The starting design was an 86-residue minibinder whose three helices lay against a mostly helical face of the bacterial putative nuclease YhcG.

Target sequence: MNEKFYNEIKNILNMARNKVYKMANFAMVEAYWNIGKSIIEEQGGNEKAEYGTGLLKELSKQMTQDFGKGFTVTNLKYMRQFYLMFPNGHALRDELSWTHYRLLIKVENDNAREFYMQEAVKSQWSTRQLERQINSFFYER

Starting binder sequence: DLLDTFRKAAQFFSEARPFFSDDEKRKLRRVAKRAIRAGKAALALLDSSDGGGDDDERRRRRIGIEALLETLYEILELLEEDEEDQ

Predicted complex (target, then binder):
Amino acid sequence: MNEKFYNEIKNILNMARNKVYKMANFAMVEAYWNIGKSIIEEQGGNEKAEYGTGLLKELSKQMTQDFGKGFTVTNLKYMRQFYLMFPNGHALRDELSWTHYRLLIKVENDNAREFYMQEAVKSQWSTRQLERQINSFFYER
Amino acid sequence: DLLDTFRKAAQFFSEARPFFSDDEKRKLRRVAKRAIRAGKAALALLDSSDGGGDDDERRRRRIGIEALLETLYEILELLEEDEEDQ
């Protein structure tokens, strides 16, 4: 068996598997973005978290009952914040997982957040690597 | 185009699935189920937030979410076929 040829076939299959996983993860990210947008629209565009606390508790109960797990108040807050921080849904990157985005929404500075997003895509950072770069204040160079 | 990318991924999975390990299929099934729950919830919220938003934008969002769900259901269906045999 030609070892080089076999390795080429394995690489093609690995890339195919990664593409399917990436698609499924990004579908989840897109759905969470839309949930966040709908939450903000229901609040009339109001960004004040305190006014939305009762709404999110009630929504969490309803969504969990109707659709199952994953809709805790904490997760809904992340989805809401996700939309606020990334309001252009077309600019979302399918190279990044939900965990990447949960780290990015913790970055308060808009320019730093954009920098970390672009670097994570370009350098193919894992979520652990992205977290280290954010915690080390790499942007502030 | 994102919708086209999703459709191609489901078709690609259908053709490549004999080369996925059981663990890889199990992980994909878990992610697909999570994504389906999120997509269904997103649709329900979109439909209930009819308070005068841009109708064209809401229609495009609905079409996009429905396309994601169709793709995810197709992948999940194929995964369930592989799971039962044996």
């Amino acid at each position: 068996m030609n070892e080089k040829f076999y390795n080429e076939i394995k690489n093609i299959l690995n890339m195919a598997r990664n593409k399917v996983y990436k698609m499924a993860n990004f579908a989840m990210v897109e759905a969470y973005w839309n949930i966040g947008k709908s939450i903000i629209e229901e609040q009339g565009g109001n960004e004040k978290a305190e006014y939305g606390t009762g709404l999110l508790k009630e929504l969490s109960k309803q969504m969990t009952q109707d659709f199952g797990k994953g809709f805790t108040v904490t997760n809904l807050k992340y989805m809401r914040q996700f939309y606020l921080m990334f309001p252009n849904g077309h600019a979302l990157r399918d190279e990044l997982s939900w965990t990447h985005y949960r780290l990015l929404i913790k970055v308060e500075n808009d320019n730093a957040r954009e920098f970390y997003m672009q670097e994570a895509v370009k350098s193919q950072w894992s979520t652990r690597q992205l977290e280290r770069q954010i915690n080390s204040f790499f942007y502030e160079r | 185009d994102l919708l086209d990318t999703f459709r191609k991924a489901a078709q690609f999975f259908s053709e490549a699935r004999p080369f996925f390990s059981d663990d890889e299929k199990r992980k994909l099934r878990r992610v697909a189920k999570r994504a389906i729950r999120a997509g269904k919830a997103a649709l329900a919220l979109l439909d209930s937030s009819d308070g005068g938003g841009d109708d064209d934008e809401r229609r495009r969002r609905r079409i996009g979410i429905e396309a994601l769900l169709e793709t995810l259901y197709e992948i999940l269906e194929l995964l369930e076929e592989d799971e039962e045999d044996q």

Everything said here about structures and binding came from computational prediction, not from measurement.

Binder helix 1 laid F6, A9, F12, F13 and F19 along the target surface running from L13 to A27. Helix 2 stretched from a salt bridge between E24 and target R17 to a hydrophobic patch around target I35, M63 and F67. Helix 3 set leucines against target A27 and charged side chains near target K37 and E41.

Below, target residues are always labelled as such, and all others belong to the binder. Each mutant was built from and compared with the reference, meaning the best design so far.

## Mutant 1: F6L+E24I+L72F

F6 rested on target M23 and A27, E24 paired with target R17, and L72 touched target A24 and A27. The mutant was predicted to bind much more weakly. It could not be placed reliably on the target, leaving no new contacts to read. The loss of a salt bridge or crowding by the new ring at 72 may have contributed.

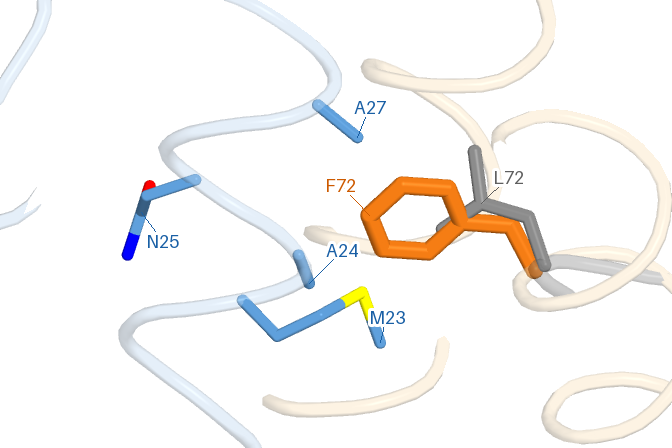
L72F overlaid on the reference pose near target M23, A24, N25 and A27, with the old side chain gray, the new one orange and target residues blue. Each close-up shows one of several predicted models, with close polar atoms joined by dashes; the discussion ignores those that don't recur across predictions.

## Mutant 2: K27R+R37N

K27 lay against target Y21, while R37 touched target G68 and hydrogen-bonded to the backbone of target K69. Predicted binding was weaker. R27 kept the tyrosine contact, but N37 bonded to the backbone of target F67 instead. Asparagine was probably too short to follow this target loop as arginine had.

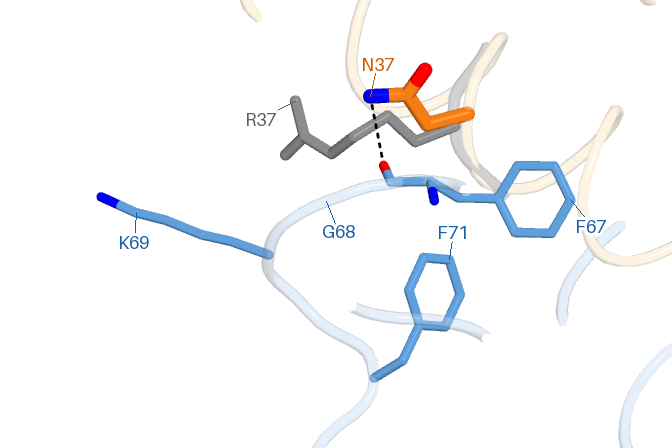
R37N beside target F67, G68, K69 and F71.

## Mutant 3: A9D+L45H

A9 sat on target M23, and L45 on target I35, S38 and M63. The calculation strongly disfavored this pair and gave no dependable pose. Both edits put polar groups against largely nonpolar surfaces, where shedding their water would probably be costly.

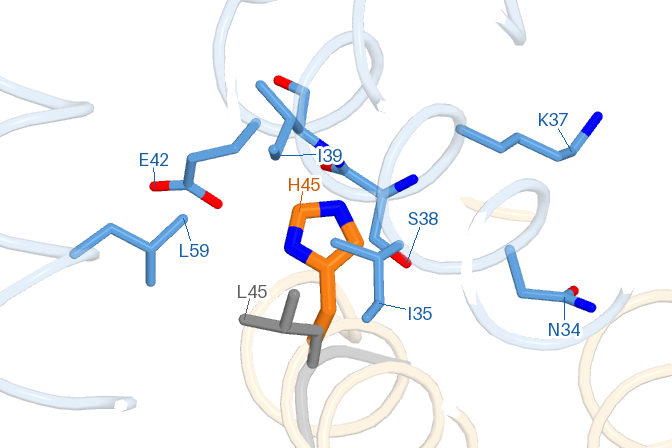
L45H overlaid on the reference pose near target I35, S38 and L59.

## Mutant 4: A41K+S49Y+R61L

A41 nestled against target F67 and F71, and loop residue S49 had no lasting partner. R61 hydrogen-bonded to target N34 and S38 and formed a salt bridge with target E41. Predicted binding was far weaker, and the binder's position became uncertain. Leucine could supply none of arginine's polar bonds, and lysine may have fitted poorly against the aromatic rings.

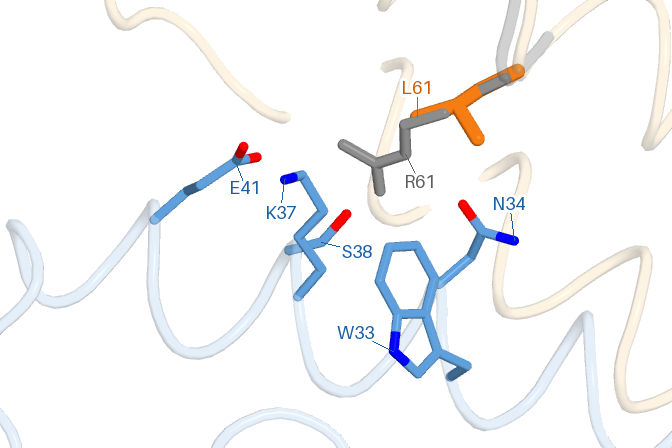
R61L overlaid on the reference pose near target N34, K37, S38 and E41.

## Mutant 5: F19K+A35L+L68W

F19, A35 and L68 touched target L13, M28 and A27, respectively. The combination was computed to be highly unfavorable. No trustworthy arrangement emerged, but plausible causes were the added bulk at two close contacts and a charge facing target L13.

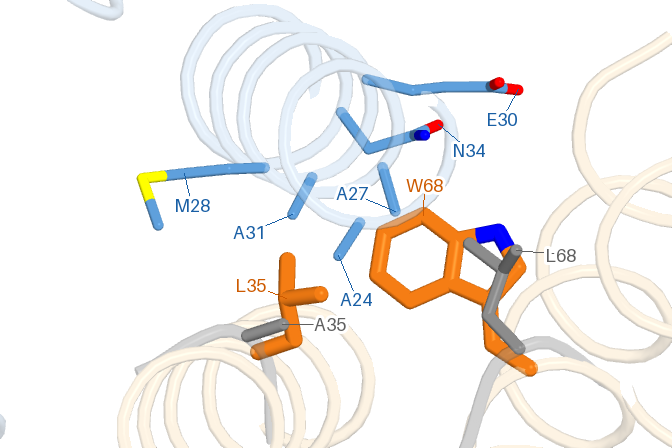
A35L and L68W with target A24, A27, M28, E30 and A31.

## Mutant 6: R34M+I75R

R34 leaned on target M28, while I75 only grazed target V20 and M23. This mutant was predicted to bind far more weakly and had no well-defined pose. Arginine at 75 may have brought charge too near a hydrophobic surface, although its effect could not be separated from that of R34M.

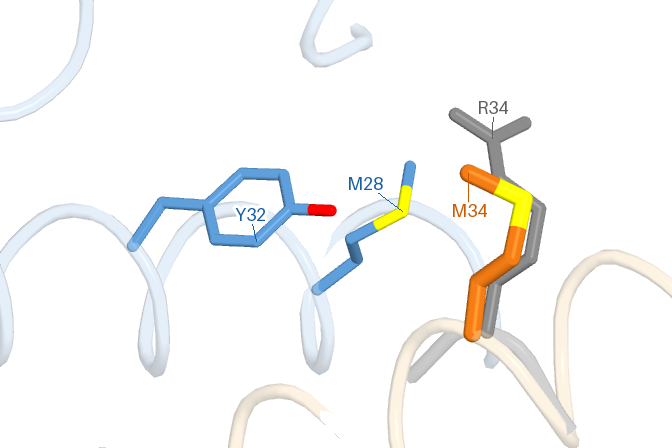
R34M beside target M28 and Y32.

## Mutant 7: E24N+E57A

E24 and E57 formed salt bridges with target R17 and K37, at opposite ends of the interface. Replacing them was strongly disfavored by the calculation. The binder adopted a different pose, with N24 on target M23 and A57 making no steady contact. The two charge pairs may have helped hold the helices in register.

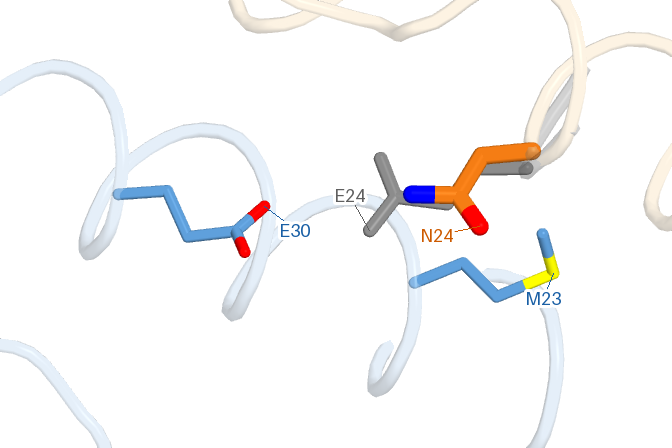
E24N near target M23 and E30, with the old binder overlaid on the mutant's pose.

## Mutant 8: L28Q+V31M+A42I

Along helix 2, L28 met target V20 and Y21, V31 met target A24 and N25, and A42 met target A31 and I35. Predicted binding was much weaker, with no reliable placement. Small side chains let helices approach closely, so enlarging 31 and 42 may have wedged them apart. Glutamine also made a hydrophobic position polar.

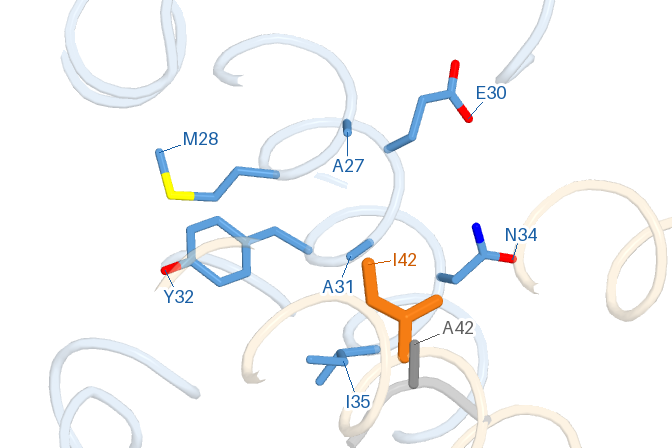
A42I overlaid on the reference pose near target A31, Y32, N34 and I35.

## Mutant 9: E24D+V31I+A42M

E24 reached target R17, while V31 and A42 faced target A24 and A31. These edits were computed to be very unfavorable, and the complex was left poorly defined. Each kept its residue's general chemistry, suggesting a problem of size: too little reach at 24, or too much volume at 31 or 42.

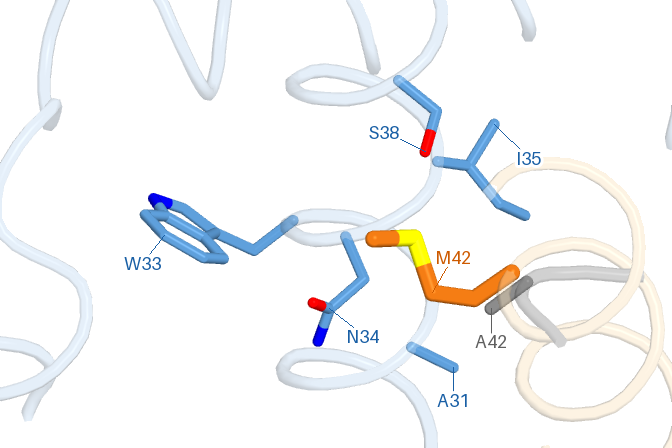
A42M overlaid on the reference pose near target A31, N34, I35 and S38.

## Mutant 10: F13V+V31T+R37M

F13 covered target V20, V31 touched target A24 and N25, and R37 bonded to the backbone of target K69. The mutant was predicted to bind more weakly. V13 and T31 still reached target V20 and A24, while M37 lay on target F67 without a hydrogen bond. Losing that bond was a plausible cause, as was thinner packing, since F20 and T71 let go of target V20 and M23.

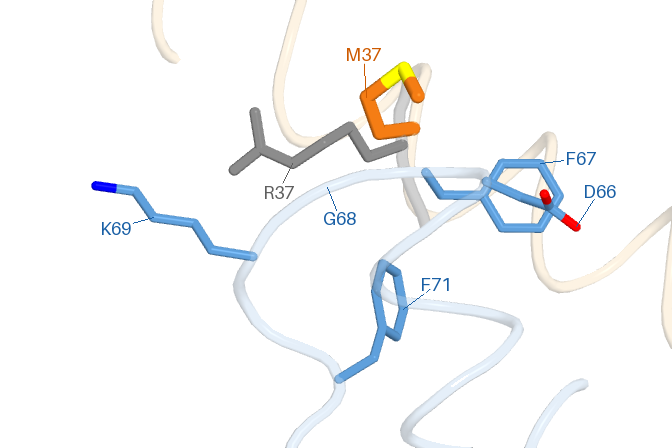
R37M beside target F67, G68, K69 and F71.

## Mutant 11: A9D+L68E

A9 and L68 made nonpolar contacts with target M23 and A27. The calculation heavily disfavored the two acids. D9 had no stable partner, and E68 stayed on target A27 but came close to target E30. Like-charge repulsion probably contributed, along with contacts lost by F6, F19 and F20.

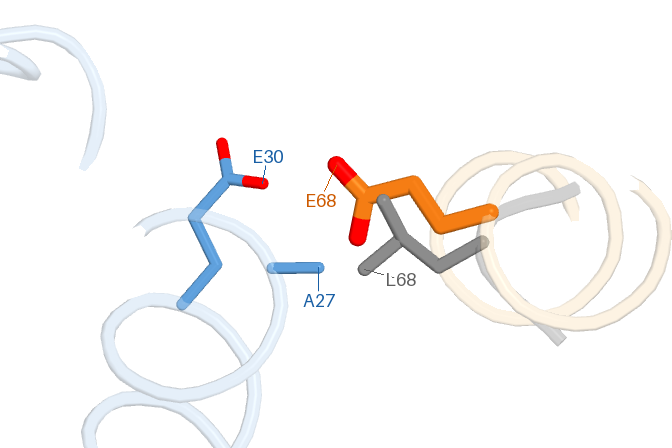
L68E beside target A27 and E30.

## Mutant 12: F20I+L68V+L72I

F20 lay on target R17 and V20, and the two leucines together covered target A24 and A27. Predicted binding was far weaker. V68 kept its contact, but I20 disengaged and I72 merely brushed target M23 and A27. These side chains branch next to the backbone and may have lacked the right reach, which new contacts from I75 apparently did not offset.

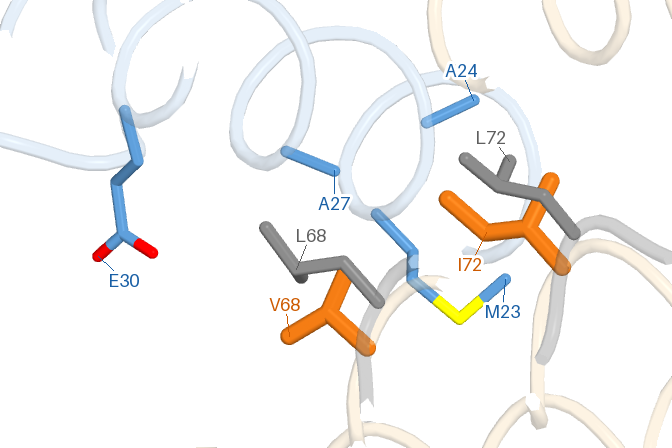
L72I and L68V with target M23, A24, A27 and E30.

## Mutant 13: F20Y+L45V+L68K

F20 touched target R17 and V20, L45 touched target I35, S38 and M63, and L68 touched target A27. This mutant was predicted to bind more tightly and became the reference, carrying all three edits forward. Y20 stayed on target R17, V45 kept target S38 and M63, and K68 gained a salt bridge with target E30. Given the result with glutamate at 68, charge pairing was an appealing explanation, though no mutant isolated it.

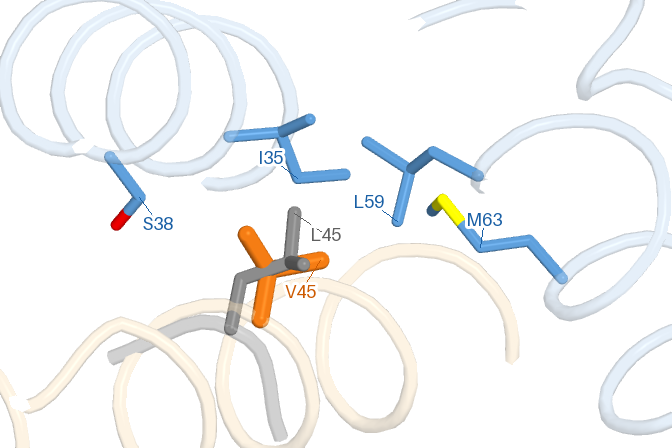
L45V among target I35, S38, L59 and M63.

## Mutant 14: A41R+L46F

A41 sat against target F67 and F71, and L46 skimmed target S38. The pair was computed to be strongly unfavorable, yielding no credible pose. As with lysine earlier, a long, charged side chain at 41 may not have fitted the aromatic patch, although the larger residue at 46 could also have interfered.

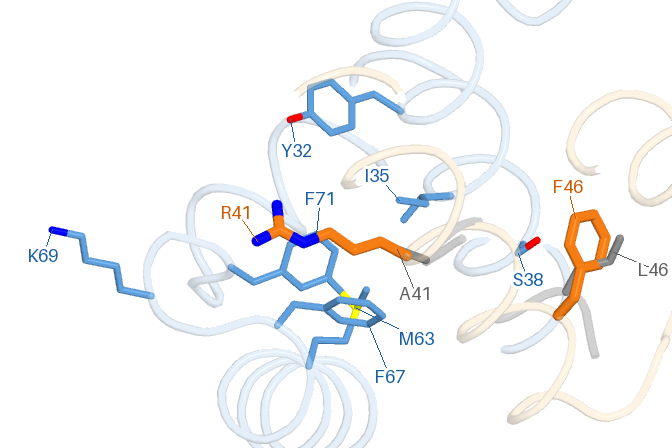
A41R and L46F with target I35, S38, M63, F67 and F71.

## Mutant 15: F12T+A42L

F12 rested on target A16, and A42 on target A31 and I35. Predicted binding was much weaker. T12 shifted to target V20 and L42 added target N34, but V45 lost target M63 and E57 lost its salt bridge with target K37. Leucine seemed to gain a local contact by propping open the neighboring interface.

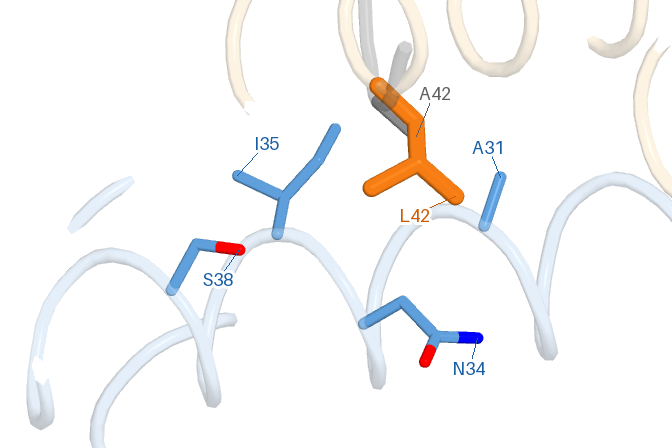
A42L among target A31, N34, I35 and S38.

## Mutant 16: F13Y+E24D+I65F

F13 contacted target V20, E24 paired with target R17, and I65 lay on target N34. The mutant was sharply disfavored by the calculation. D24 preserved the salt bridge, but Y13 scarcely reached target V20. F65 spread over target E30, A31 and N34, while A42, V45 and E57 each lost a partner, suggesting that the ring lifted this end of the binder.

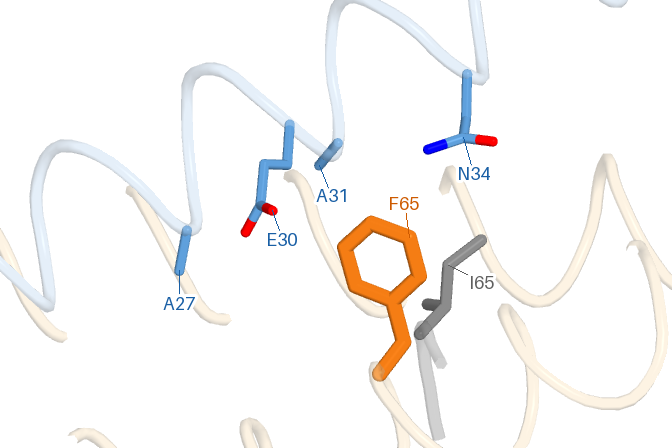
I65F beside target A27, E30, A31 and N34.

## Mutant 17: F12E+L28M

In the reference, F12 touched target A16 and L28 touched target V20. Predicted binding was stronger, and both edits passed into a new reference. E12 formed a salt bridge with target K19, and M28 settled against target R17 and Y21. Nearby, A9 moved from target M23 to target K19, and Y20 bonded to the backbone of target L13, while F19 lost a backbone hydrogen bond. The added charge pair, methionine's flexible fit, or both could have explained the gain.

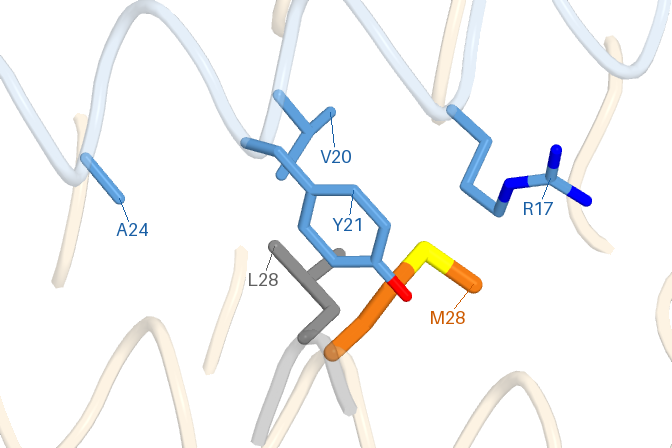
L28M among target R17, V20, Y21 and A24.

## Mutant 18: K27E+G53S

K27 lay against target Y21, and loop residue G53 had no regular contact. Predicted binding was essentially unchanged, so neither edit was kept. E27 still touched target Y21, suggesting that this contact depended little on charge. S53 added a hydrogen bond to target E41 without evident benefit, perhaps because water competed for it.

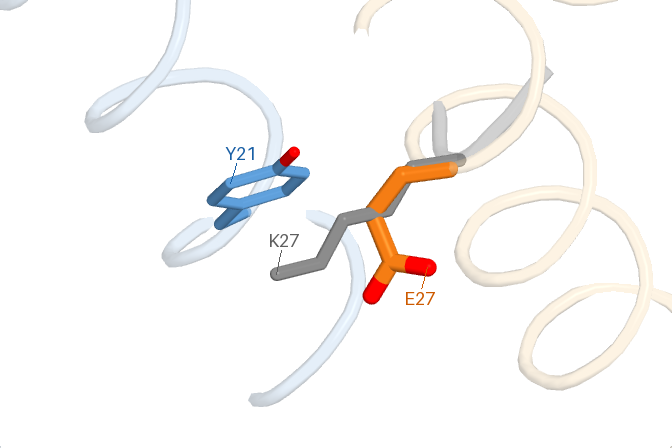
K27E beside target Y21.

## The resulting design

The best design was mutant 17, which carried F12E+F20Y+L28M+L45V+L68K relative to the start. It was predicted to bind much more tightly than the starting design, with a confidently modelled interface.

Final binder sequence: DLLDTFRKAAQEFSEARPFYSDDEKRKMRRVAKRAIRAGKAALAVLDSSDGGGDDDERRRRRIGIEAKLETLYEILELLEEDEEDQ

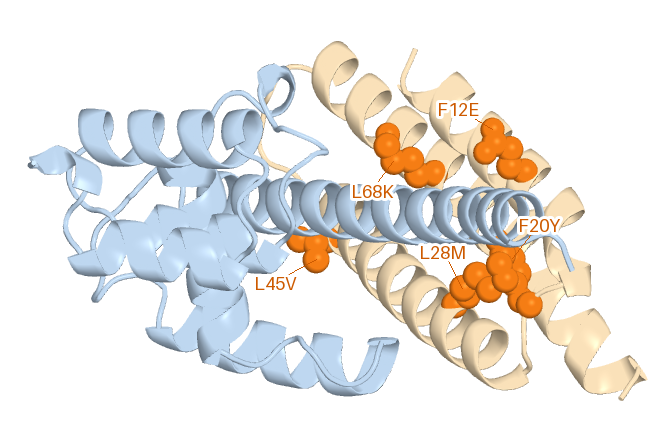
The whole final complex, with the target pale blue, the binder pale orange and side chains that differ from the start shown as orange spheres.

## What this target wants

Because every mutant combined edits, lessons about single positions remained inferences. The predictions favored a hydrophobic core, with F6, F13, F19, M28, V31, L72 and I75 covering the target helix from L13 to A27, and V45 meeting target M63. They also favored alanine at 41, against target F67 and F71, and at 42, against target A31 and I35. Every mutant that enlarged either alanine had much weaker predicted binding.

Around that core, the calculation favored complementary charges: E12 with target K19, E24 with target R17, E57 with target K37, R61 with target E41, and K68 with target E30. Long hydrogen-bond donors completed the rim, with Y20 and R37 reaching the target backbone and R61 reaching target N34 and S38.

The predictions argued against combinations that added bulk at 35, 41, 42 or 65, put acids at 9 and 68, placed positive charge at 19 or 75, or gave up the arginines at 37 and 61. Overall, they favored closely fitting helices with small residues at the tightest contacts and matched charges along the edges.